Side-chain replacements in a minibinder against a bacterial nucleotidyltransferase domain-containing protein

The starting design was a 92-residue minibinder that laid its β-sheet against a helix and the following loop of the target, a bacterial nucleotidyltransferase domain-containing protein. All complexes described here were modelled, and the binding outcomes were predicted from them rather than measured.

Target sequence: MKYGLKDSVIESIVNVFSKHPKIERVLIYGSRAKGNYKNGSDIDLTLIGQNINMKDLNKLYLDLDELYLPYSFDISIYEKIKNIDLVDHINRIGIIIYAKSN

Starting design: GYKIGLNIRMYPENPDVLVFFATYRVLIKDKSLAEKFRKIFEKEMDKVLKEVRKKYKILLKEEPKFIVKKYDDIYLVILSLRAYLRDKNKSN

Predicted structure:
Amino acid sequence: MKYGLKDSVIESIVNVFSKHPKIERVLIYGSRAKGNYKNGSDIDLTLIGQNINMKDLNKLYLDLDELYLPYSFDISIYEKIKNIDLVDHINRIGIIIYAKSN
Amino acid sequence: GYKIGLNIRMYPENPDVLVFFATYRVLIKDKSLAEKFRKIFEKEMDKVLKEVRKKYKILLKEEPKFIVKKYDDIYLVILSLRAYLRDKNKSN
């Protein structure tokens, strides 16, 4: 179990990421990355990749929704984040949970 | 009380068609309540679709999916719907 998530949950999520070719890396951040999460904490993720747009993000949300997990996702596109404090947090605390293999 | 979640996603499939995806969900301890929530979700879904029809034409509505999944000592109850919409631009 990592980040308050069973390994099987992490594997399912990572399998979804692998089906999205524009996604190069995914980082988890927030309370689950810091280790101070609660049972109802969101899964805070940010996507790193090339030309990821809103259509790609909405498709990812839909694919994750169809796993029917008891968790809520909060997903951003790293290169499009305007809040500098959030970017700094992700750079300090973020943990790579998925990296695209060649 | 139970905390009911509603998640709605809409995105363009092409310039003329939007994909609509709505999910109602709740976590319960007593599995026997699942059918009660199914009926609540169906009524709420009908209300959402009525609002959608004010601006959009529903081109295709898929069969709603009802799912009950166990996670430890709780049950995740879901009703989800996927539909394809067209904007009624010519009505103003």

Along the target helix, binder Arg9 rested on Tyr61, binder Tyr11 on Asn58, and binder Phe21 on Leu62 and Asp65. At the loop, binder Ile67, Lys69, Leu76 and Ile78 gathered around target Tyr68, while binder Lys69 and Tyr71 hydrogen-bonded to the target backbone. Binder Asp72 formed a salt bridge with target Lys6. Each design was compared with its parent, the best design up to that point.

1. Y71K, in the binder's fourth strand, was predicted to impair binding. In the parent, this tyrosine hydrogen-bonded to the backbone of target Tyr68 and lay against target Leu69 and Pro70. With lysine, the binder could not be placed reliably, perhaps because a flexible, charged chain was a poor substitute for a ring on that nonpolar patch.

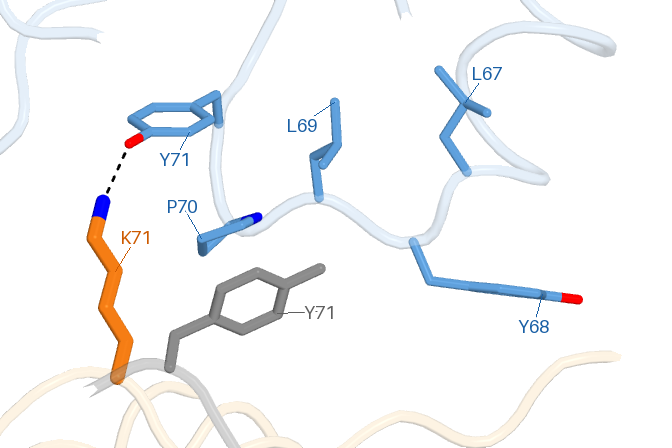
Binder Y71K near target Tyr68, Leu69 and Pro70, with the old side chain gray, the new one orange and target residues blue. Throughout, dashed lines are the polar contacts of just the one model drawn; the discussion ignores those that don't recur across predictions.

2. R82K, in the fifth strand, left computed binding about the same. The arginine had only grazed target Leu62, whereas the lysine formed a salt bridge with target Glu66, and binder Arg25 gained a hydrogen bond to the backbone of target Tyr71. These added contacts brought no evident advantage, and the parent was kept.

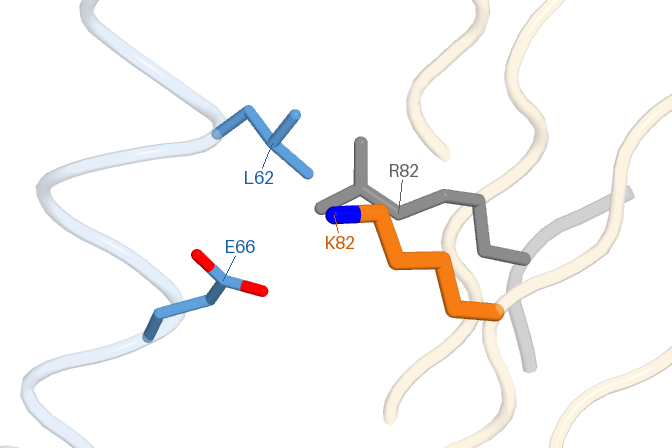
Binder R82K beside target Leu62 and Glu66.

3. R25W, in the second strand, scored about level with the parent. The arginine had brushed the target loop from Leu69 to Ser72. Tryptophan found no lasting contact, although binder Tyr11 now reached target Leu62. The large ring apparently had little to offer here and was not retained.

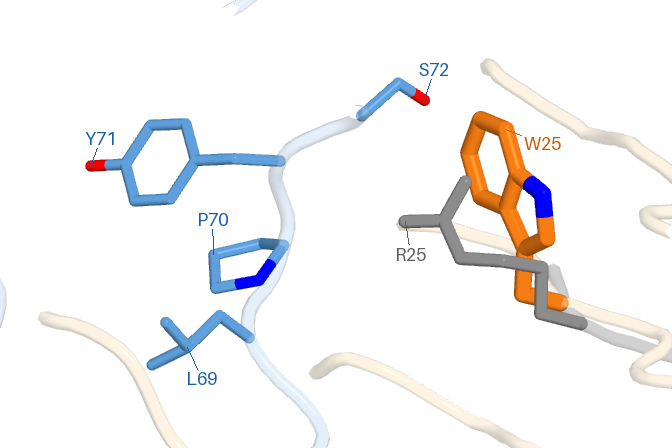
Binder R25W with target Leu69, Pro70, Tyr71 and Ser72.

4. I67K + D72L lowered predicted affinity. Binder Ile67, in the fourth strand, had touched target Tyr68, and Asp72, in a binder loop, had paired with target Lys6. The design gave no dependable pose. Adding charge beside the ring or removing the salt bridge could each have been costly, but the two effects were not separated.

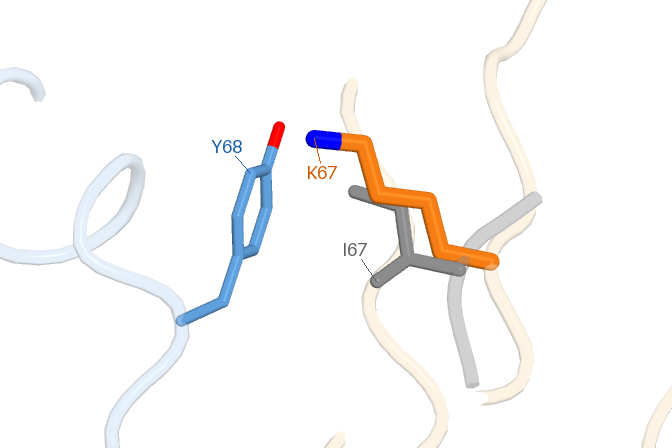
Binder I67K beside target Tyr68, with the variant laid onto the parent's pose.

5. Y71E was predicted to destabilize the complex. As with lysine, no convincing arrangement replaced the tyrosine's hold on target Tyr68, Leu69 and Pro70. Since both charges fared poorly, the likelier explanation was the loss of the ring and its hydrogen bond, whatever the sign of the new charge.

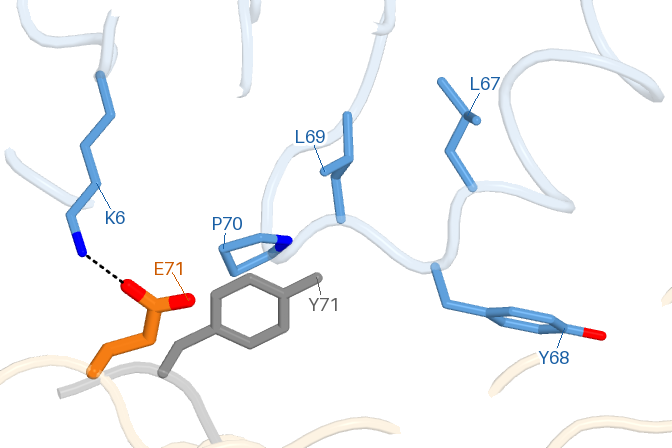
Binder Y71E with target Lys6 and the stretch from Leu67 to Pro70.

6. With R82A, predicted affinity was essentially unchanged. Alanine gave up the arginine's glancing contact with target Leu62, which binder Tyr11 now touched. That most of the side chain could go suggested that position 82 contributed little in this parent, which stayed in place.

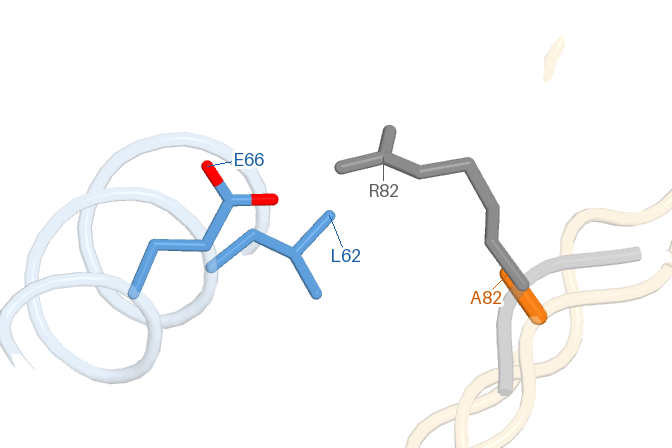
Binder R82A near target Leu62 and Glu66.

7. R9F + R82W scored below the parent. Binder Arg9, in the first strand, had leaned on target Tyr61, while binder Arg82 had hardly reached target Leu62. The modelled placement was too uncertain to show what either new ring did, and neither replacement could be blamed alone.

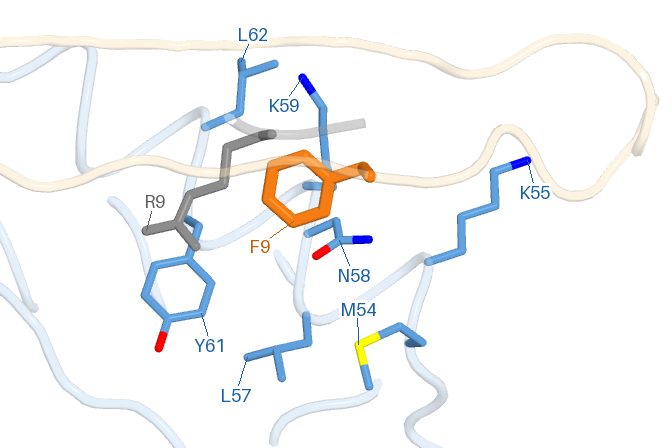
Binder R9F, laid onto the parent's pose, near target Asn58, Tyr61 and Leu62.

8. Computed binding went down with L33E + R82K, and no reliable pose emerged. Because R82K alone had been neutral, suspicion fell on L33E. Leu33 sat in the binder's first helix without steady target contact, so the interface did not explain the result; a charge there may have disturbed the binder's own fold.

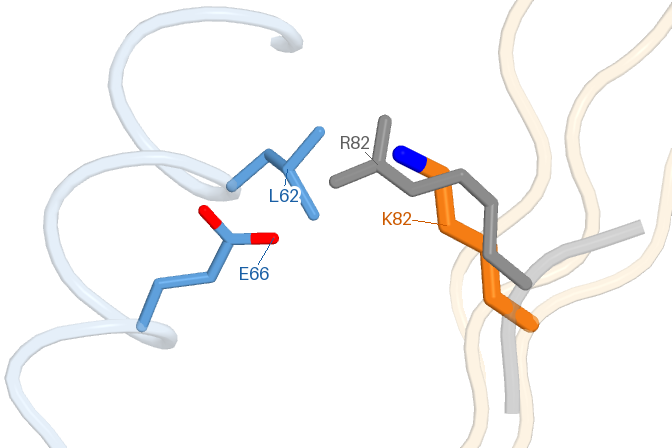
The R82K replacement in the binder, with target Leu62 and Glu66.

9. R9Y was predicted to improve binding. Where arginine had rested on target Tyr61 alone, tyrosine spread across Tyr61, Leu62 and Asp65. Binder Tyr11 gained contact with target Lys59 and Leu62, and binder Phe21 with target Glu66, though binder Lys69 lost its hydrogen bond to the backbone of target Leu67. Broader coverage of the helix plausibly outweighed that loss, and this design became the parent.

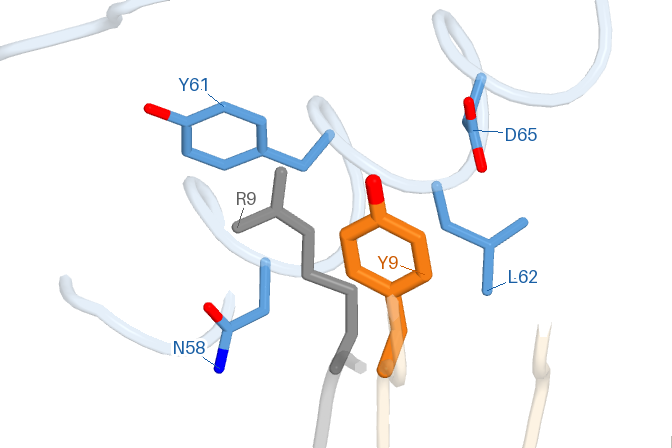
Binder R9Y with target Asn58, Tyr61, Leu62 and Asp65.

10. Y9R + T23Q scored above that parent. In the second strand, binder Thr23 had hydrogen-bonded to target Asp65, and the longer glutamine bonded to that residue's backbone. The restored Arg9 kept the tyrosine's contacts with target Tyr61 and Leu62 and formed a salt bridge with Asp65. Binder Asn7 also engaged Asp65, while binder Arg25 lost its salt bridge to it and binder Leu27 left target Pro70. This design differed from the start only by T23Q, so the glutamine appeared to help, perhaps by leaving the carboxylate free for Arg9 and Asn7. It was carried forward.

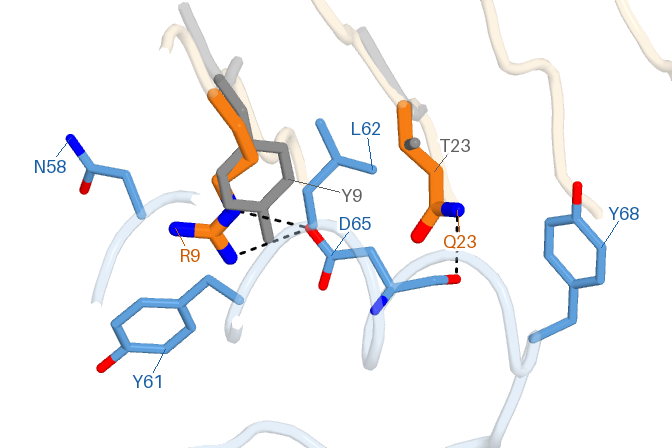
Binder Y9R + T23Q with target Tyr61, Leu62, Asp65 and Tyr68.

11. Computed binding went up sharply with I78A, in the fifth strand. Like the isoleucine, alanine touched target Tyr68, but binder Gln23 and Lys65 now met that residue too, and binder Leu27 regained target Pro70. The branched isoleucine had probably crowded the tyrosine, and a lone methyl group let it settle more snugly against the sheet. This design became the parent.

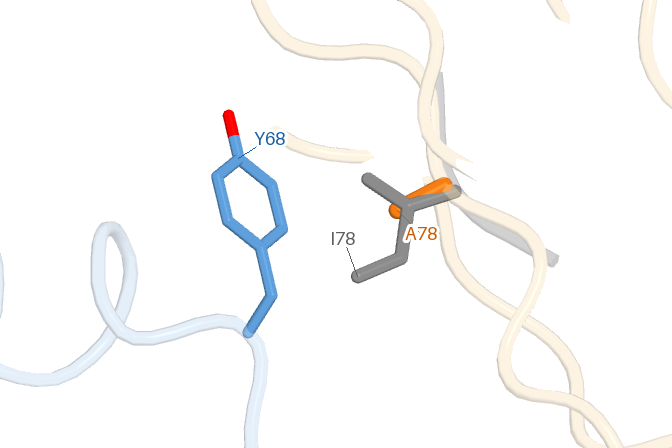
Binder I78A beside target Tyr68.

12. R9Y, made on this new parent, lowered predicted affinity. Tyrosine again covered target Tyr61, Leu62 and Asp65, but a hydrogen bond replaced the salt bridge to Asp65, and binder Asn7 and Phe21 no longer packed against that residue. The replacement that had helped in design 9 thus depended on its surroundings: once arginine could pair with the aspartate, it seemed to be the better partner.

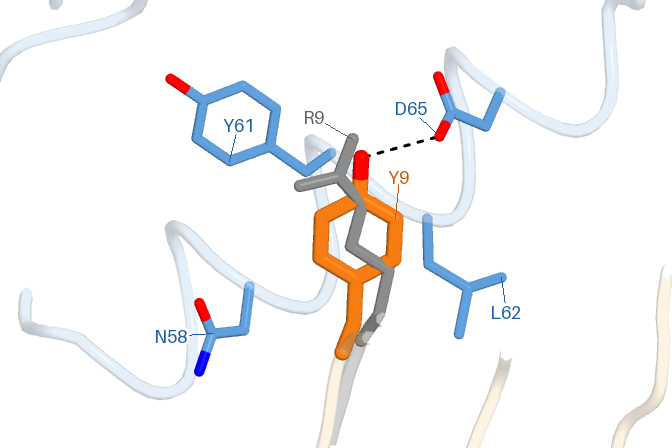
Binder R9Y facing target Asn58, Tyr61, Leu62 and Asp65.

13. L76M + S80E, both in the fifth strand, was predicted to destabilize the complex severely. Methionine kept the leucine's contact with target Tyr68. Glutamate, like the serine, hydrogen-bonded to that tyrosine, and also lay against it, but brought a negative charge close to target Glu66. Binder Pro12, Phe21 and Gln23 lost their packing with target Lys55, Glu66 and Tyr68, respectively. Charge repulsion was a plausible cause, although neither replacement was tested alone.

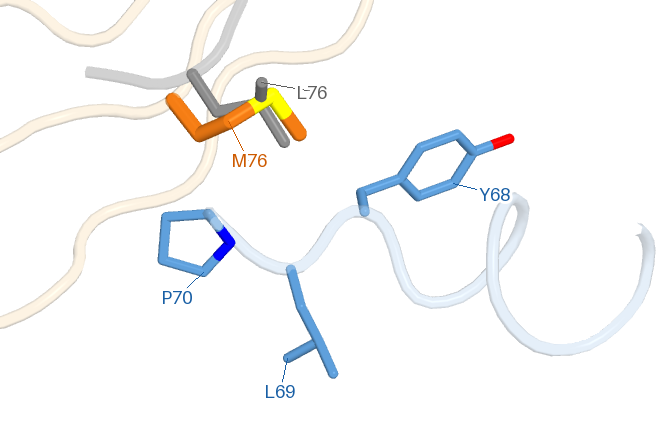
Binder L76M with target Tyr68, Leu69 and Pro70.

14. Y11G, in the first strand, scored below the parent. The tyrosine had covered target Lys59 and Leu62, whereas glycine made only faint contact with target Asn58. The lost packing probably accounted for the decline, and glycine's flexibility may also have loosened the strand.

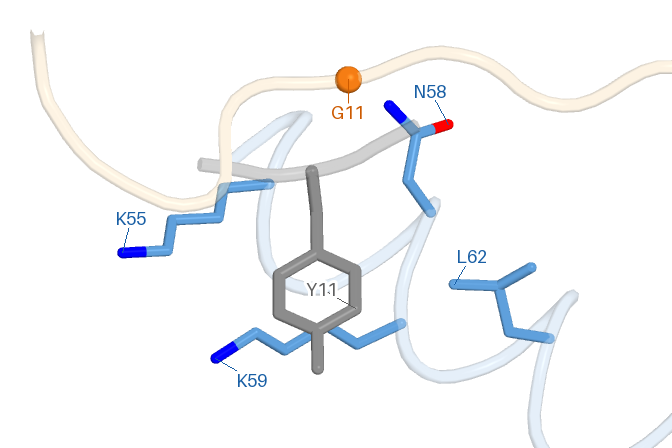
Binder Y11G with target Lys55, Asn58, Lys59 and Leu62.

15. Predicted affinity was far lower with R9A. Arginine's packing against target Tyr61 and Leu62 and its salt bridge with Asp65 gave way to contact with target Lys59. Binder Met10 lost its backbone hydrogen bond to target Asn58 and touched Lys55, binder Asn7 moved its packing from target Asp65 to Leu62, and binder Tyr11 left target Lys59. The sheet appeared to have shifted along the helix, and a new hydrogen bond from binder Lys3 to target Ser72 did not compensate.

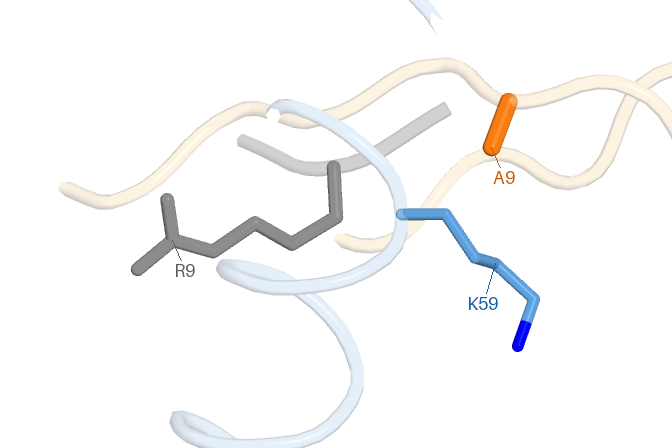
Binder R9A near target Lys59, with the parent laid onto the new pose.

16. Q23Y was predicted to impair binding. Tyrosine lay against target Asp65 and Tyr68 but lacked the glutamine's hydrogen bond to the Asp65 backbone. Binder Lys65 and Ala78 lost touch with target Tyr68, and binder Met10 lost its bond to target Asn58, although binder Arg25 gained one to target Ser72. The bulky ring may have crowded the space around Tyr68, and the parent was kept.

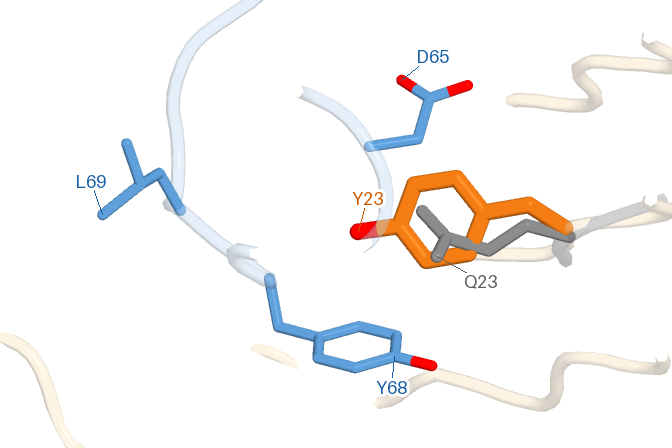
Binder Q23Y with target Asp65, Tyr68 and Leu69.

The best design overall was design 11, which carried T23Q + I78A relative to the start. Its predicted affinity was far higher than the starting design's, and its interface was modelled with confidence.

Final design: GYKIGLNIRMYPENPDVLVFFAQYRVLIKDKSLAEKFRKIFEKEMDKVLKEVRKKYKILLKEEPKFIVKKYDDIYLVALSLRAYLRDKNKSN

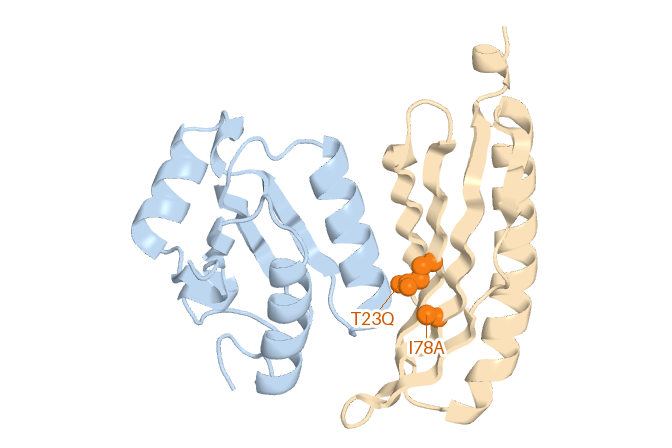
The whole final complex, with the target pale blue, the binder pale orange and the side chains changed by T23Q + I78A as orange spheres.

Along the target helix, the predictions favored a binder that combined packing with polar partners for Asp65. Binder Arg9 supplied the salt bridge, Asn7 a hydrogen bond and Gln23 a bond to the backbone, while the rings of binder Tyr11 and Phe21 covered target Leu62 and its neighbors. Tyrosine at position 9 was preferred only in the starting background. Alanine at 9, glycine at 11 and tyrosine at 23 were all disfavored.

At the target loop, the predictions favored room for Tyr68, with a small side chain at binder position 78 among Ile67, Leu76 and the hydrogen-bonding Ser80. They preferred tyrosine to either charge at binder position 71, against target Pro70, whereas positions 25 and 82 tolerated the single replacements tried. Less certainly, because the evidence came from paired replacements, they argued against an acidic side chain near target Glu66, charge at binder positions 33 and 67, and giving up the salt bridge between binder Asp72 and target Lys6.